# Substitutions in a minibinder against ribosome-binding factor A

The target is ribosome-binding factor A from Syntrophobacterales.

Target sequence: MGGQRTERVADLIQKEVAYIIQRKVRDPRLVGITITAVRMSRDLKRATVFYCDTLGRHERSDIDAAFAKARTFIRRELAERVYLRYLPDLSFVYDDSFDYGEKIDLLLRKIHGNG

Starting binder: QKKGRFYLSFAKYAEGIMFTAYVRIVGDYAYLTFYAKRENGLVAKEIVKVRFDKKEKNAYRKLRKITYRIYKKFVLKVLKKVEEAKNQ

Structure prediction before any mutation:
């Protein structure tokens, strides 16, 4: 029960943050961002938002600065779109799990070959 | 060991389209579902079935990486078509 609610809240935040970044913040440093995970604290008062840059157009430090500048605004916009009793504090963390490529490229080739 | 389930999703918004990816593991397979949705309906949907053996070293990490790789291709393909339509 609790784990299922946490996952539903995390999924909702993931989609809404992606929307807010593009439609409301409109910072060019964030245009390429994909939200790759959201992890909620057990009490739902903290959310860690994991991201990567799918378009690869900006340095990580520039993207981190853009999120730091926008954090309070994103949290406020999230409050307007999500009906939670307590709005979670947001942290934005780069997801480096996709920087490793060679073994995955081989696996993708095998799977995509009319698999 | 996980709490009996593996959760994975991605989200990106661009050009009025919400892009999402989800993974469901059933037996020896993972089903990767990719959506591109506008407010007025579905733009694109793809389902990819991949072999998945949870006993393999780094199985879940590899599944996450391959899902993102396919997701990225799906996103770029749809955005390219949208851009081409705007230039016609």
């Amino acid at each position: 029960m609790g784990g299922q609610r946490t996952e539903r809240v995390a999924d909702l935040i993931q989609k809404e943050v992606a929307y807010i970044i593009q439609r409301k913040v409109r910072d060019p440093r964030l245009v390429g961002i994909t939200i790759t995970a959201v992890r909620m604290s057990r009490d739902l008062k903290r959310a860690t938002v994991f991201y990567c840059d799918t378009l690869g157009r900006h340095e990580r430090s520039d993207i981190d600065a853009a999120f730091a500048k926008a954090r309070t605004f994103i949290r406020r916009e999230l409050a307007e779109r999500v009906y939670l009793r307590y709005l979670p504090d947001l942290s934005f963390v780069y997801d480096d799990s996709f920087d490793y490529g060679e073994k995955i490229d081989l696996l993708l080739r095998k799977i995509h070959g009319n698999g | 060991q996980k709490k009996g389930r593996f959760y994975l999703s991605f989200a990106k918004y661009a050009e009025g389209i919400m892009f999402t990816a989800y993974v469901r593991i059933v037996g020896d397979y993972a089903y990767l579902t990719f959506y591109a949705k506008r407010e007025n309906g579905l733009v694109a949907k793809e389902i990819v079935k991949v072999r998945f053996d949870k006993k393999e070293k780094n199985a879940y990490r590899k599944l996450r990486k391959i899902t993102y790789r396919i997701y990225k291709k799906f996103v770029l393909k749809v955005l390219k078509k949208v851009e081409e339509a705007k230039n016609q």

All structures and binding effects described here are computed predictions, not experimental measurements.

## Binder loops and strands

The first mutant is F6S+E46K, at a loop position and a fourth-strand position that make no lasting target contact. Following these substitutions, the binder is predicted to bind more strongly, and the mutant becomes the parent. Neither new residue reaches the target, but the binder repositions: its L8 settles against target D11, Q14 and K15, while contacts with target S97, L108 and I111 are lost. The benefit is probably indirect.

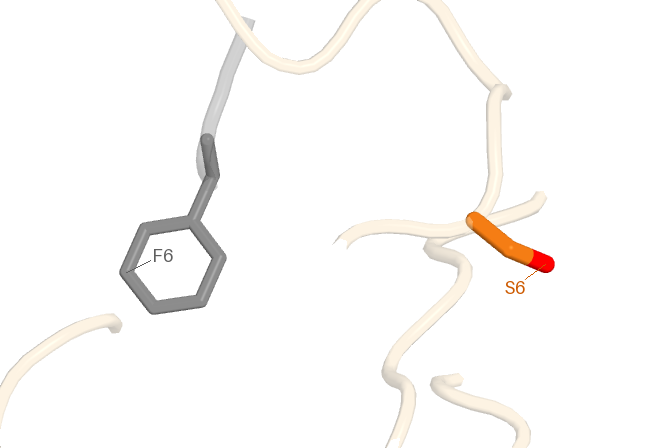
F6S, with the old binder laid onto the new pose, has no target residue close enough to draw; in close-ups the old side chain is gray, the new one orange and target residues blue. Throughout, dashed lines are the polar contacts of just the one model drawn; the text goes by what most predictions agree on, which may be fewer bonds.

L8R+A11G+R64M changes that leucine and two other contacts. Binder A11 lies against target Q14 and K15 and pairs its backbone with I35, while binder R64, on the helix, hydrogen-bonds to the target T36 backbone, forms a salt bridge with D95 and rests on F98. Predicted binding is far worse than that of the parent, and no reliable complex emerges. Glycine may loosen the strand and methionine cannot form the salt bridge, but their effects cannot be separated.

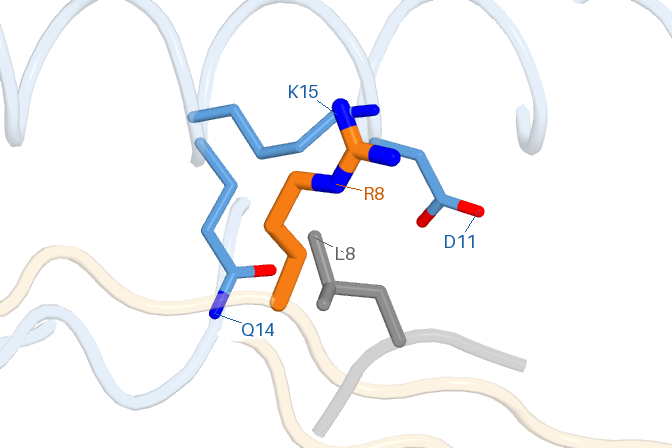
L8R, laid onto the parent's pose, with target D11, Q14 and K15.

E15D+R38K+K54P alters two loop residues and one in the third strand, none in sustained contact with the target. With these in place, modelled binding is stronger, and this mutant is the new parent. The new residues also stay clear of the target, but binder Y68 now hydrogen-bonds to target T54 instead of lying against it, and binder Y71 gains a hydrogen bond to target T34. Proline may stiffen its loop, although no substitution is tested alone.

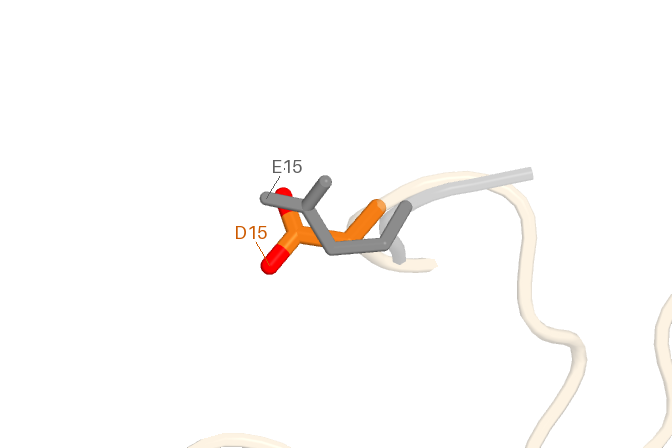
E15D, with no target residue close enough to draw.

## The binder helix and first strand

R64W+Y68I+R69W replaces binder R64, the non-contacting R69, and Y68, which lies against target C52 and F98 as well as bonding to T54. For this variant, the interface is predicted to bind far worse, with no dependable pose. Tryptophan lacks arginine's charge and isoleucine lacks tyrosine's ring and hydroxyl, so hydrophobic bulk seems a poor replacement on this partly polar surface.

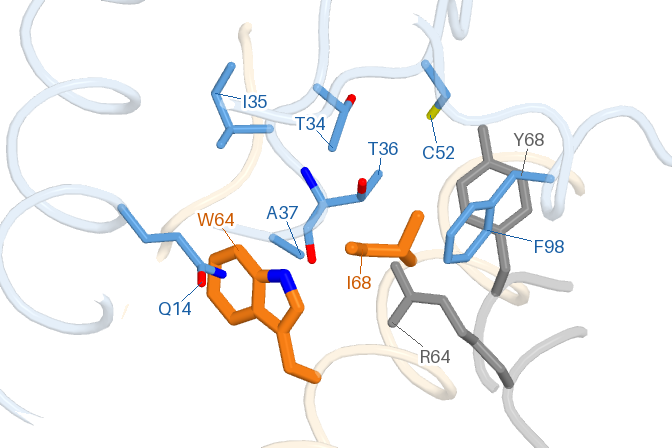
Y68I and R64W, with target residues including T34, T36, C52 and F98.

In A11Y+L76R, the strand-pairing alanine changes together with a helix leucine that only grazes target L55. The modelled pair appears to impair binding severely. Binder Y11 keeps the backbone pairing and reaches target A18, and binder R76 bonds to the target T54 backbone. However, the binder moves and its L8 loses its contacts, suggesting that a ring at position 11 may fit only by displacing the strand.

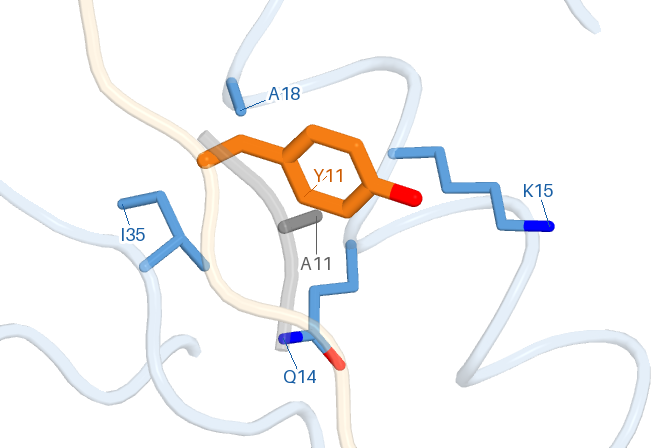
A11Y, with target Q14, K15, A18 and I35.

I70K changes a helix residue with no persistent target contact. The model indicates impaired binding. The lysine makes no contact either, but neighbouring Y71 loses its hold on target T34, which binder K12 now touches. A charge here may disturb how the helix sits within the binder.

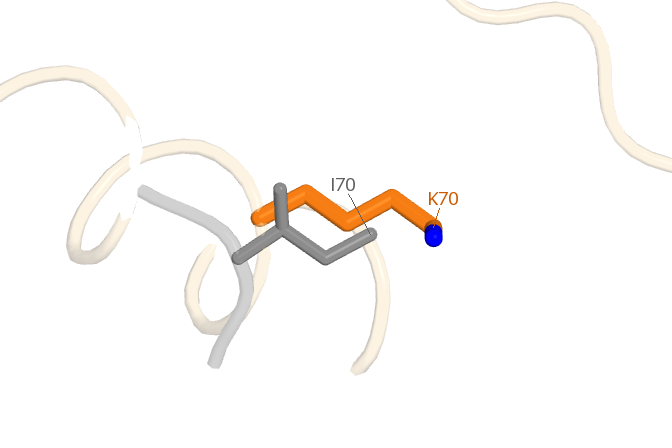
I70K, with no target residue close enough to draw.

L8S+Y68S shortens the binder side chains facing target D11, Q14 and K15 and target C52, T54 and F98, respectively. Following this change, the binder is expected to bind much more weakly, and it cannot be placed reliably. Serine is probably too short to cover either patch.

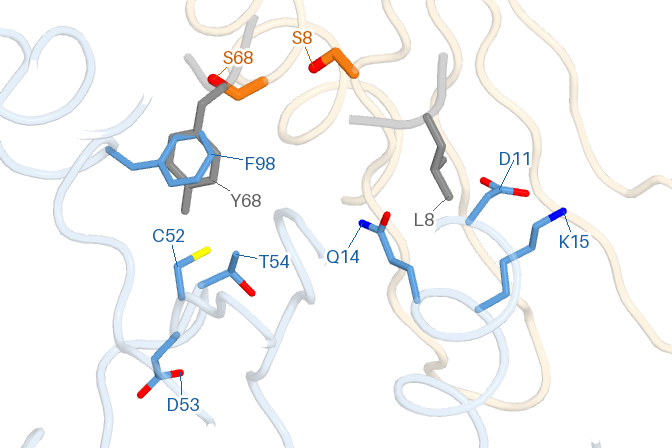
Y68S and L8S, with target D11, Q14, K15, C52, D53, T54 and F98.

R64H changes only the arginine that engages target T36, D95 and F98. Computed binding is far worse than that of the parent. Histidine still touches F98 but loses the backbone hydrogen bond and salt bridge; the binder also moves, and its Y71 stops bonding to target T34. This isolated substitution suggests that arginine's reach and charged, hydrogen-bonding tip are important here.

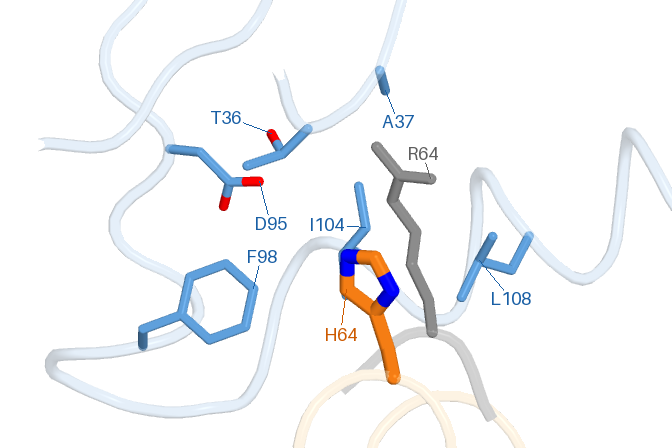
R64H, with target residues including T36, A37, D95 and F98.

## The first strand and its flanking contacts

L8N+S9A+R69K replaces binder L8, the non-contacting R69, and S9, whose backbone bonds to target Q14. With these in place, predicted binding is about the same, and the parent is retained. Binder N8 only brushes target D11 and Q14, while A9 preserves the backbone bond, which needs no particular side chain. Leucine at position 8 thus appears dispensable, at least in this combination.

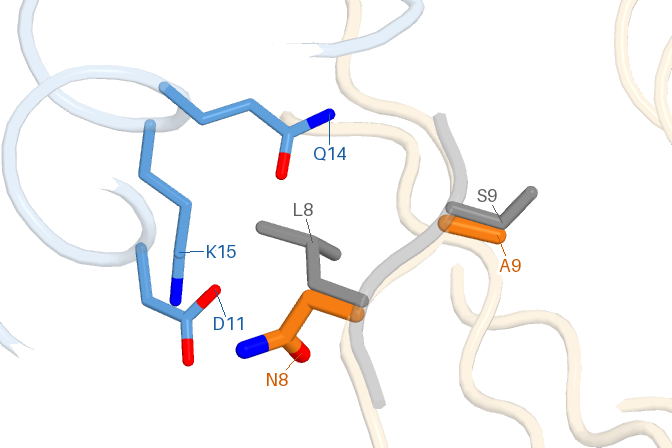
L8N and S9A, with target D11, Q14 and K15.

L8K+R69Y+Y71S again changes binder positions 8 and 69, along with the tyrosine that touches and bonds to target T34. For this variant, the modelled interface binds far worse, and no credible pose is found. Losing the tyrosine ring may matter, as may placing a positive charge near target K15.

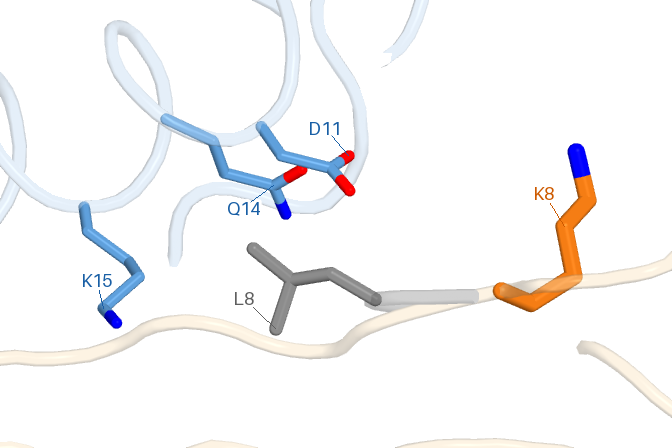
L8K, laid onto the parent's pose, with target D11, Q14 and K15.

L8F+F10H+A11H alters binder L8, A11 and the intervening F10, which lies across target T34, T36 and F98. In the model, this combination appears to impair binding greatly. Binder F8 only skims target Q14, H10 retains only T34, and H11 meets A18 but loses the backbone pairing with I35. The binder moves, and its K12 loses its bonds to the target V31 and I33 backbone. A new salt bridge from binder E39 to target R23 apparently cannot offset the disrupted strand.

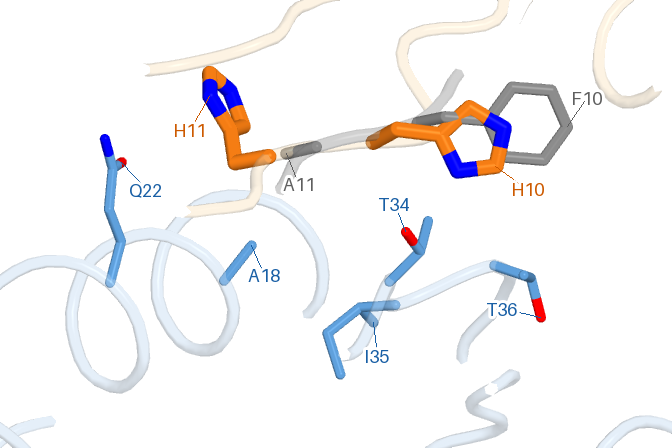
A11H and F10H, with the old binder laid onto the new pose, beside target A18, Q22, T34, I35 and T36.

R5H+L8F+L76K changes binder L8 and two residues in marginal contact, loop R5 with target Q4 and helix L76 with target L55. The prediction is sharply impaired binding. None of the new side chains holds a contact, and binder F10, K12 and Y71 lose interactions with target I33 and T34, despite added bonds to Q14 and S97. Phenylalanine may fit poorly at position 8, though it is never tested alone.

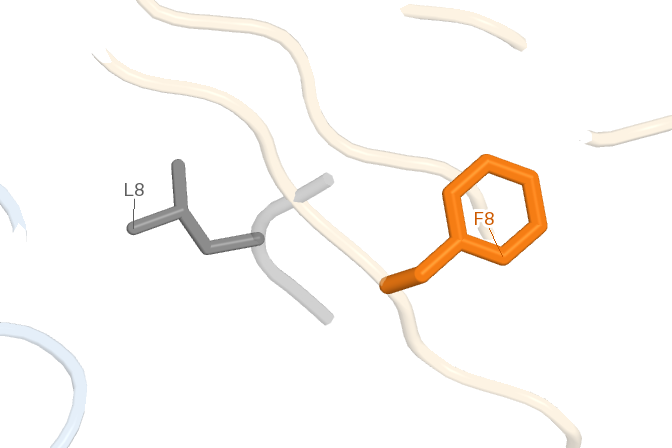
L8F, with the old binder laid onto the new pose and no target residue close enough to draw.

R5F+F10L+K72M replaces binder R5, F10 and K72, a helix residue that touches target T54 and forms a salt bridge with E102. Following these substitutions, the binder is predicted to bind much more weakly. Binder F5 makes no contact, L10 keeps target T34 and T36 but misses F98, and M72 keeps T54 without the salt bridge. Binder R64 and Y68 also lose their hydrogen bonds, so several losses probably add up.

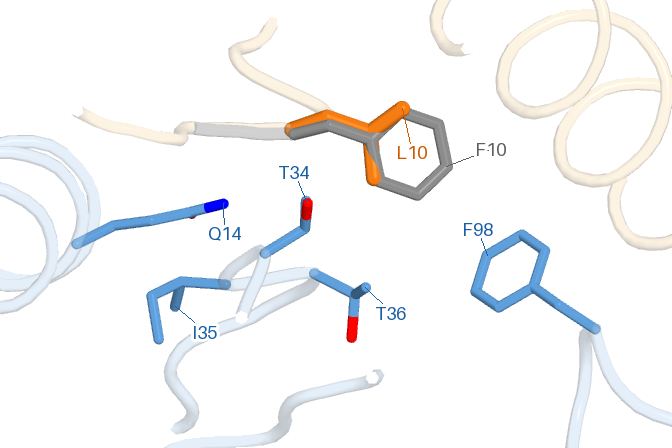
F10L, with target Q14, T34, I35, T36 and F98.

R5Q+F10L+Y13H changes binder R5 and F10 together with Y13, which rests against target Y19, Q22 and R23. Modelled binding is worse than that of the parent. The binder shifts, its Q5 makes no contact, and its H13 keeps the tyrosine's partners. Leucine again falls short of target F98, suggesting that the aromatic ring at position 10 is useful.

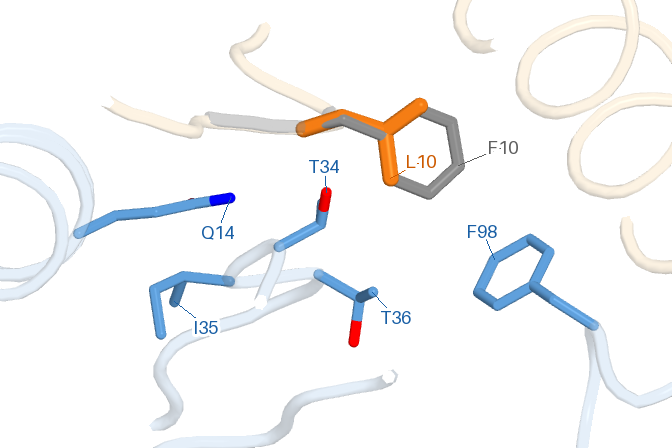
F10L in the R5Q+F10L+Y13H mutant, with target Q14, T34, I35, T36 and F98.

## Helix and strand contacts along the target surface

K65R changes a helix lysine that lightly touches target S97 and F98. With arginine in place, predicted binding is weaker. It bonds to the target S97 backbone, but binder Y68 loses its bond to target T54 and binder Y71 leaves target T34. The new bond may come at the expense of the tyrosines' placement.

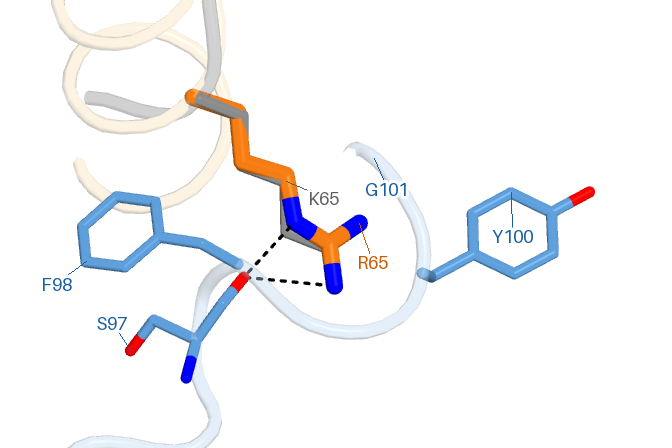
K65R, with target S97, F98, Y100 and G101.

A11G+K12M+Y68E replaces binder A11, Y68 and K12, which bonds to the target V31 and I33 backbone and lies against G32 and I33. For this variant, the computed interface binds far worse and has no well-defined pose. Methionine has no side-chain hydrogen-bond donor, and glutamate would put a charge against nonpolar target C52 and F98; either could contribute, as could glycine's flexibility.

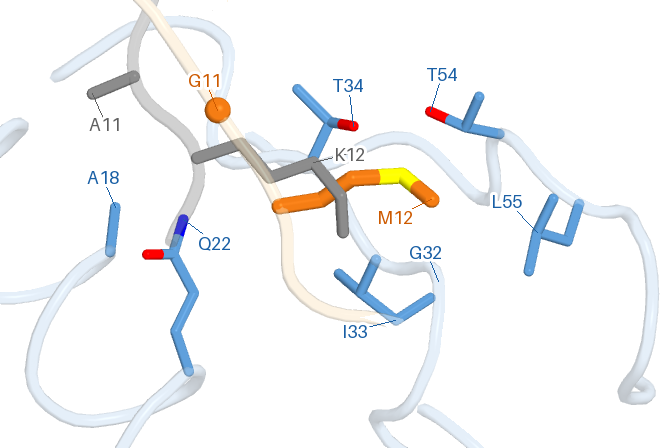
K12M and A11G, with target residues including G32, I33, T34 and T54.

S9R changes the first-strand serine whose backbone bonds to target Q14. The modelled substitution appears to enhance binding, and the mutant becomes the parent. The backbone bond persists, and binder R5 gains a salt bridge with target E7. The new side chain shows no contact of its own, so its effect is probably indirect.

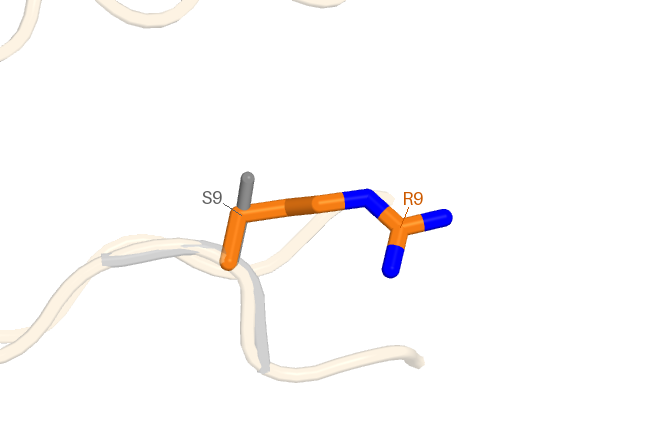
S9R, with no target residue close enough to draw.

Y13F+K37R+R64K makes conservative changes at binder Y13 (against target Y19, Q22 and R23), the non-contacting K37, and R64 (engaging target T36, D95 and F98). The model indicates greatly impaired binding. Binder F13 keeps its partners and R37 remains out of contact. Binder K64 touches target F98 and bonds to S97 but loses T36 and D95, while binder R9 picks up the T36 backbone. Positive charge alone at position 64 therefore seems insufficient.

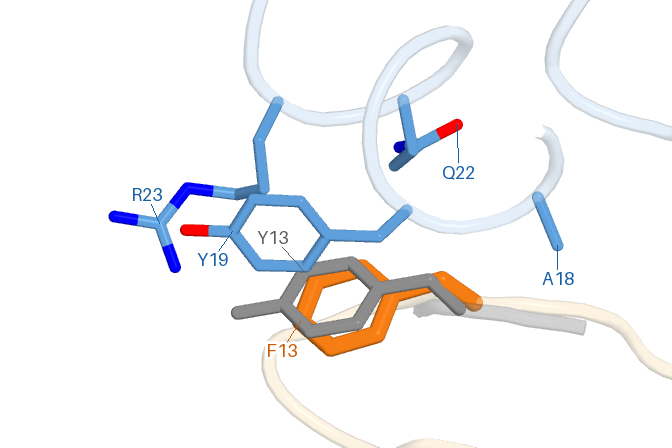
Y13F, with target A18, Y19, Q22 and R23.

## What the predictions favor at this interface

The best design carries F6S+S9R+E15D+R38K+E46K+K54P. It has a confidently modelled interface and is predicted to bind far better than the starting binder.

Final binder: QKKGRSYLRFAKYADGIMFTAYVRIVGDYAYLTFYAKKENGLVAKKIVKVRFDPKEKNAYRKLRKITYRIYKKFVLKVLKKVEEAKNQ

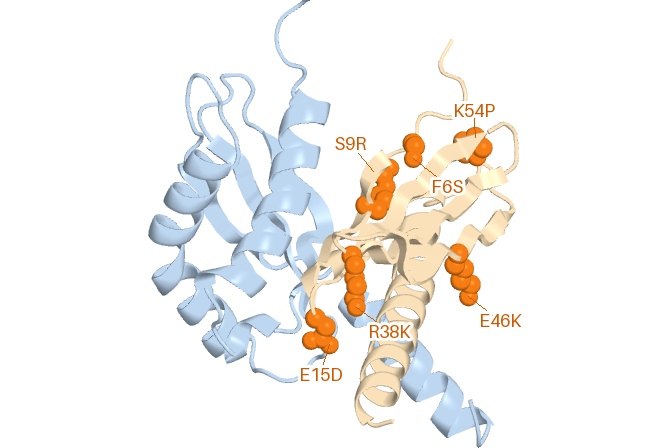
The final complex, with the target pale blue, the binder pale orange and side chains that differ from the start as orange spheres.

The predictions favor a binder strand paired with the target backbone at I35. On that strand, they favor a small alanine at position 11, an aromatic F10 reaching target F98, and K12 donating hydrogen bonds to the target V31 and I33 backbone. Binder Y13 and M18 cover the target helix around Y19. Position 8 accommodates leucine or, in one combination, asparagine, and arginine is preferred to serine at position 9.

On the binder helix, the clearest preference is arginine at position 64, linking target T36, D95 and F98. Tyrosines at 68 and 71 supply both ring contact and hydrogen bonds around target C52, T54 and T34, although they are only ever replaced alongside other residues.

The predictions argue against replacing binder R64, even with lysine, against glycine or rings at position 11, and against I70K and K65R, which both cost tyrosine contacts. Every predicted gain comes from side chains that do not themselves hold the target, which favors preserving the central contacts and varying the positions around them.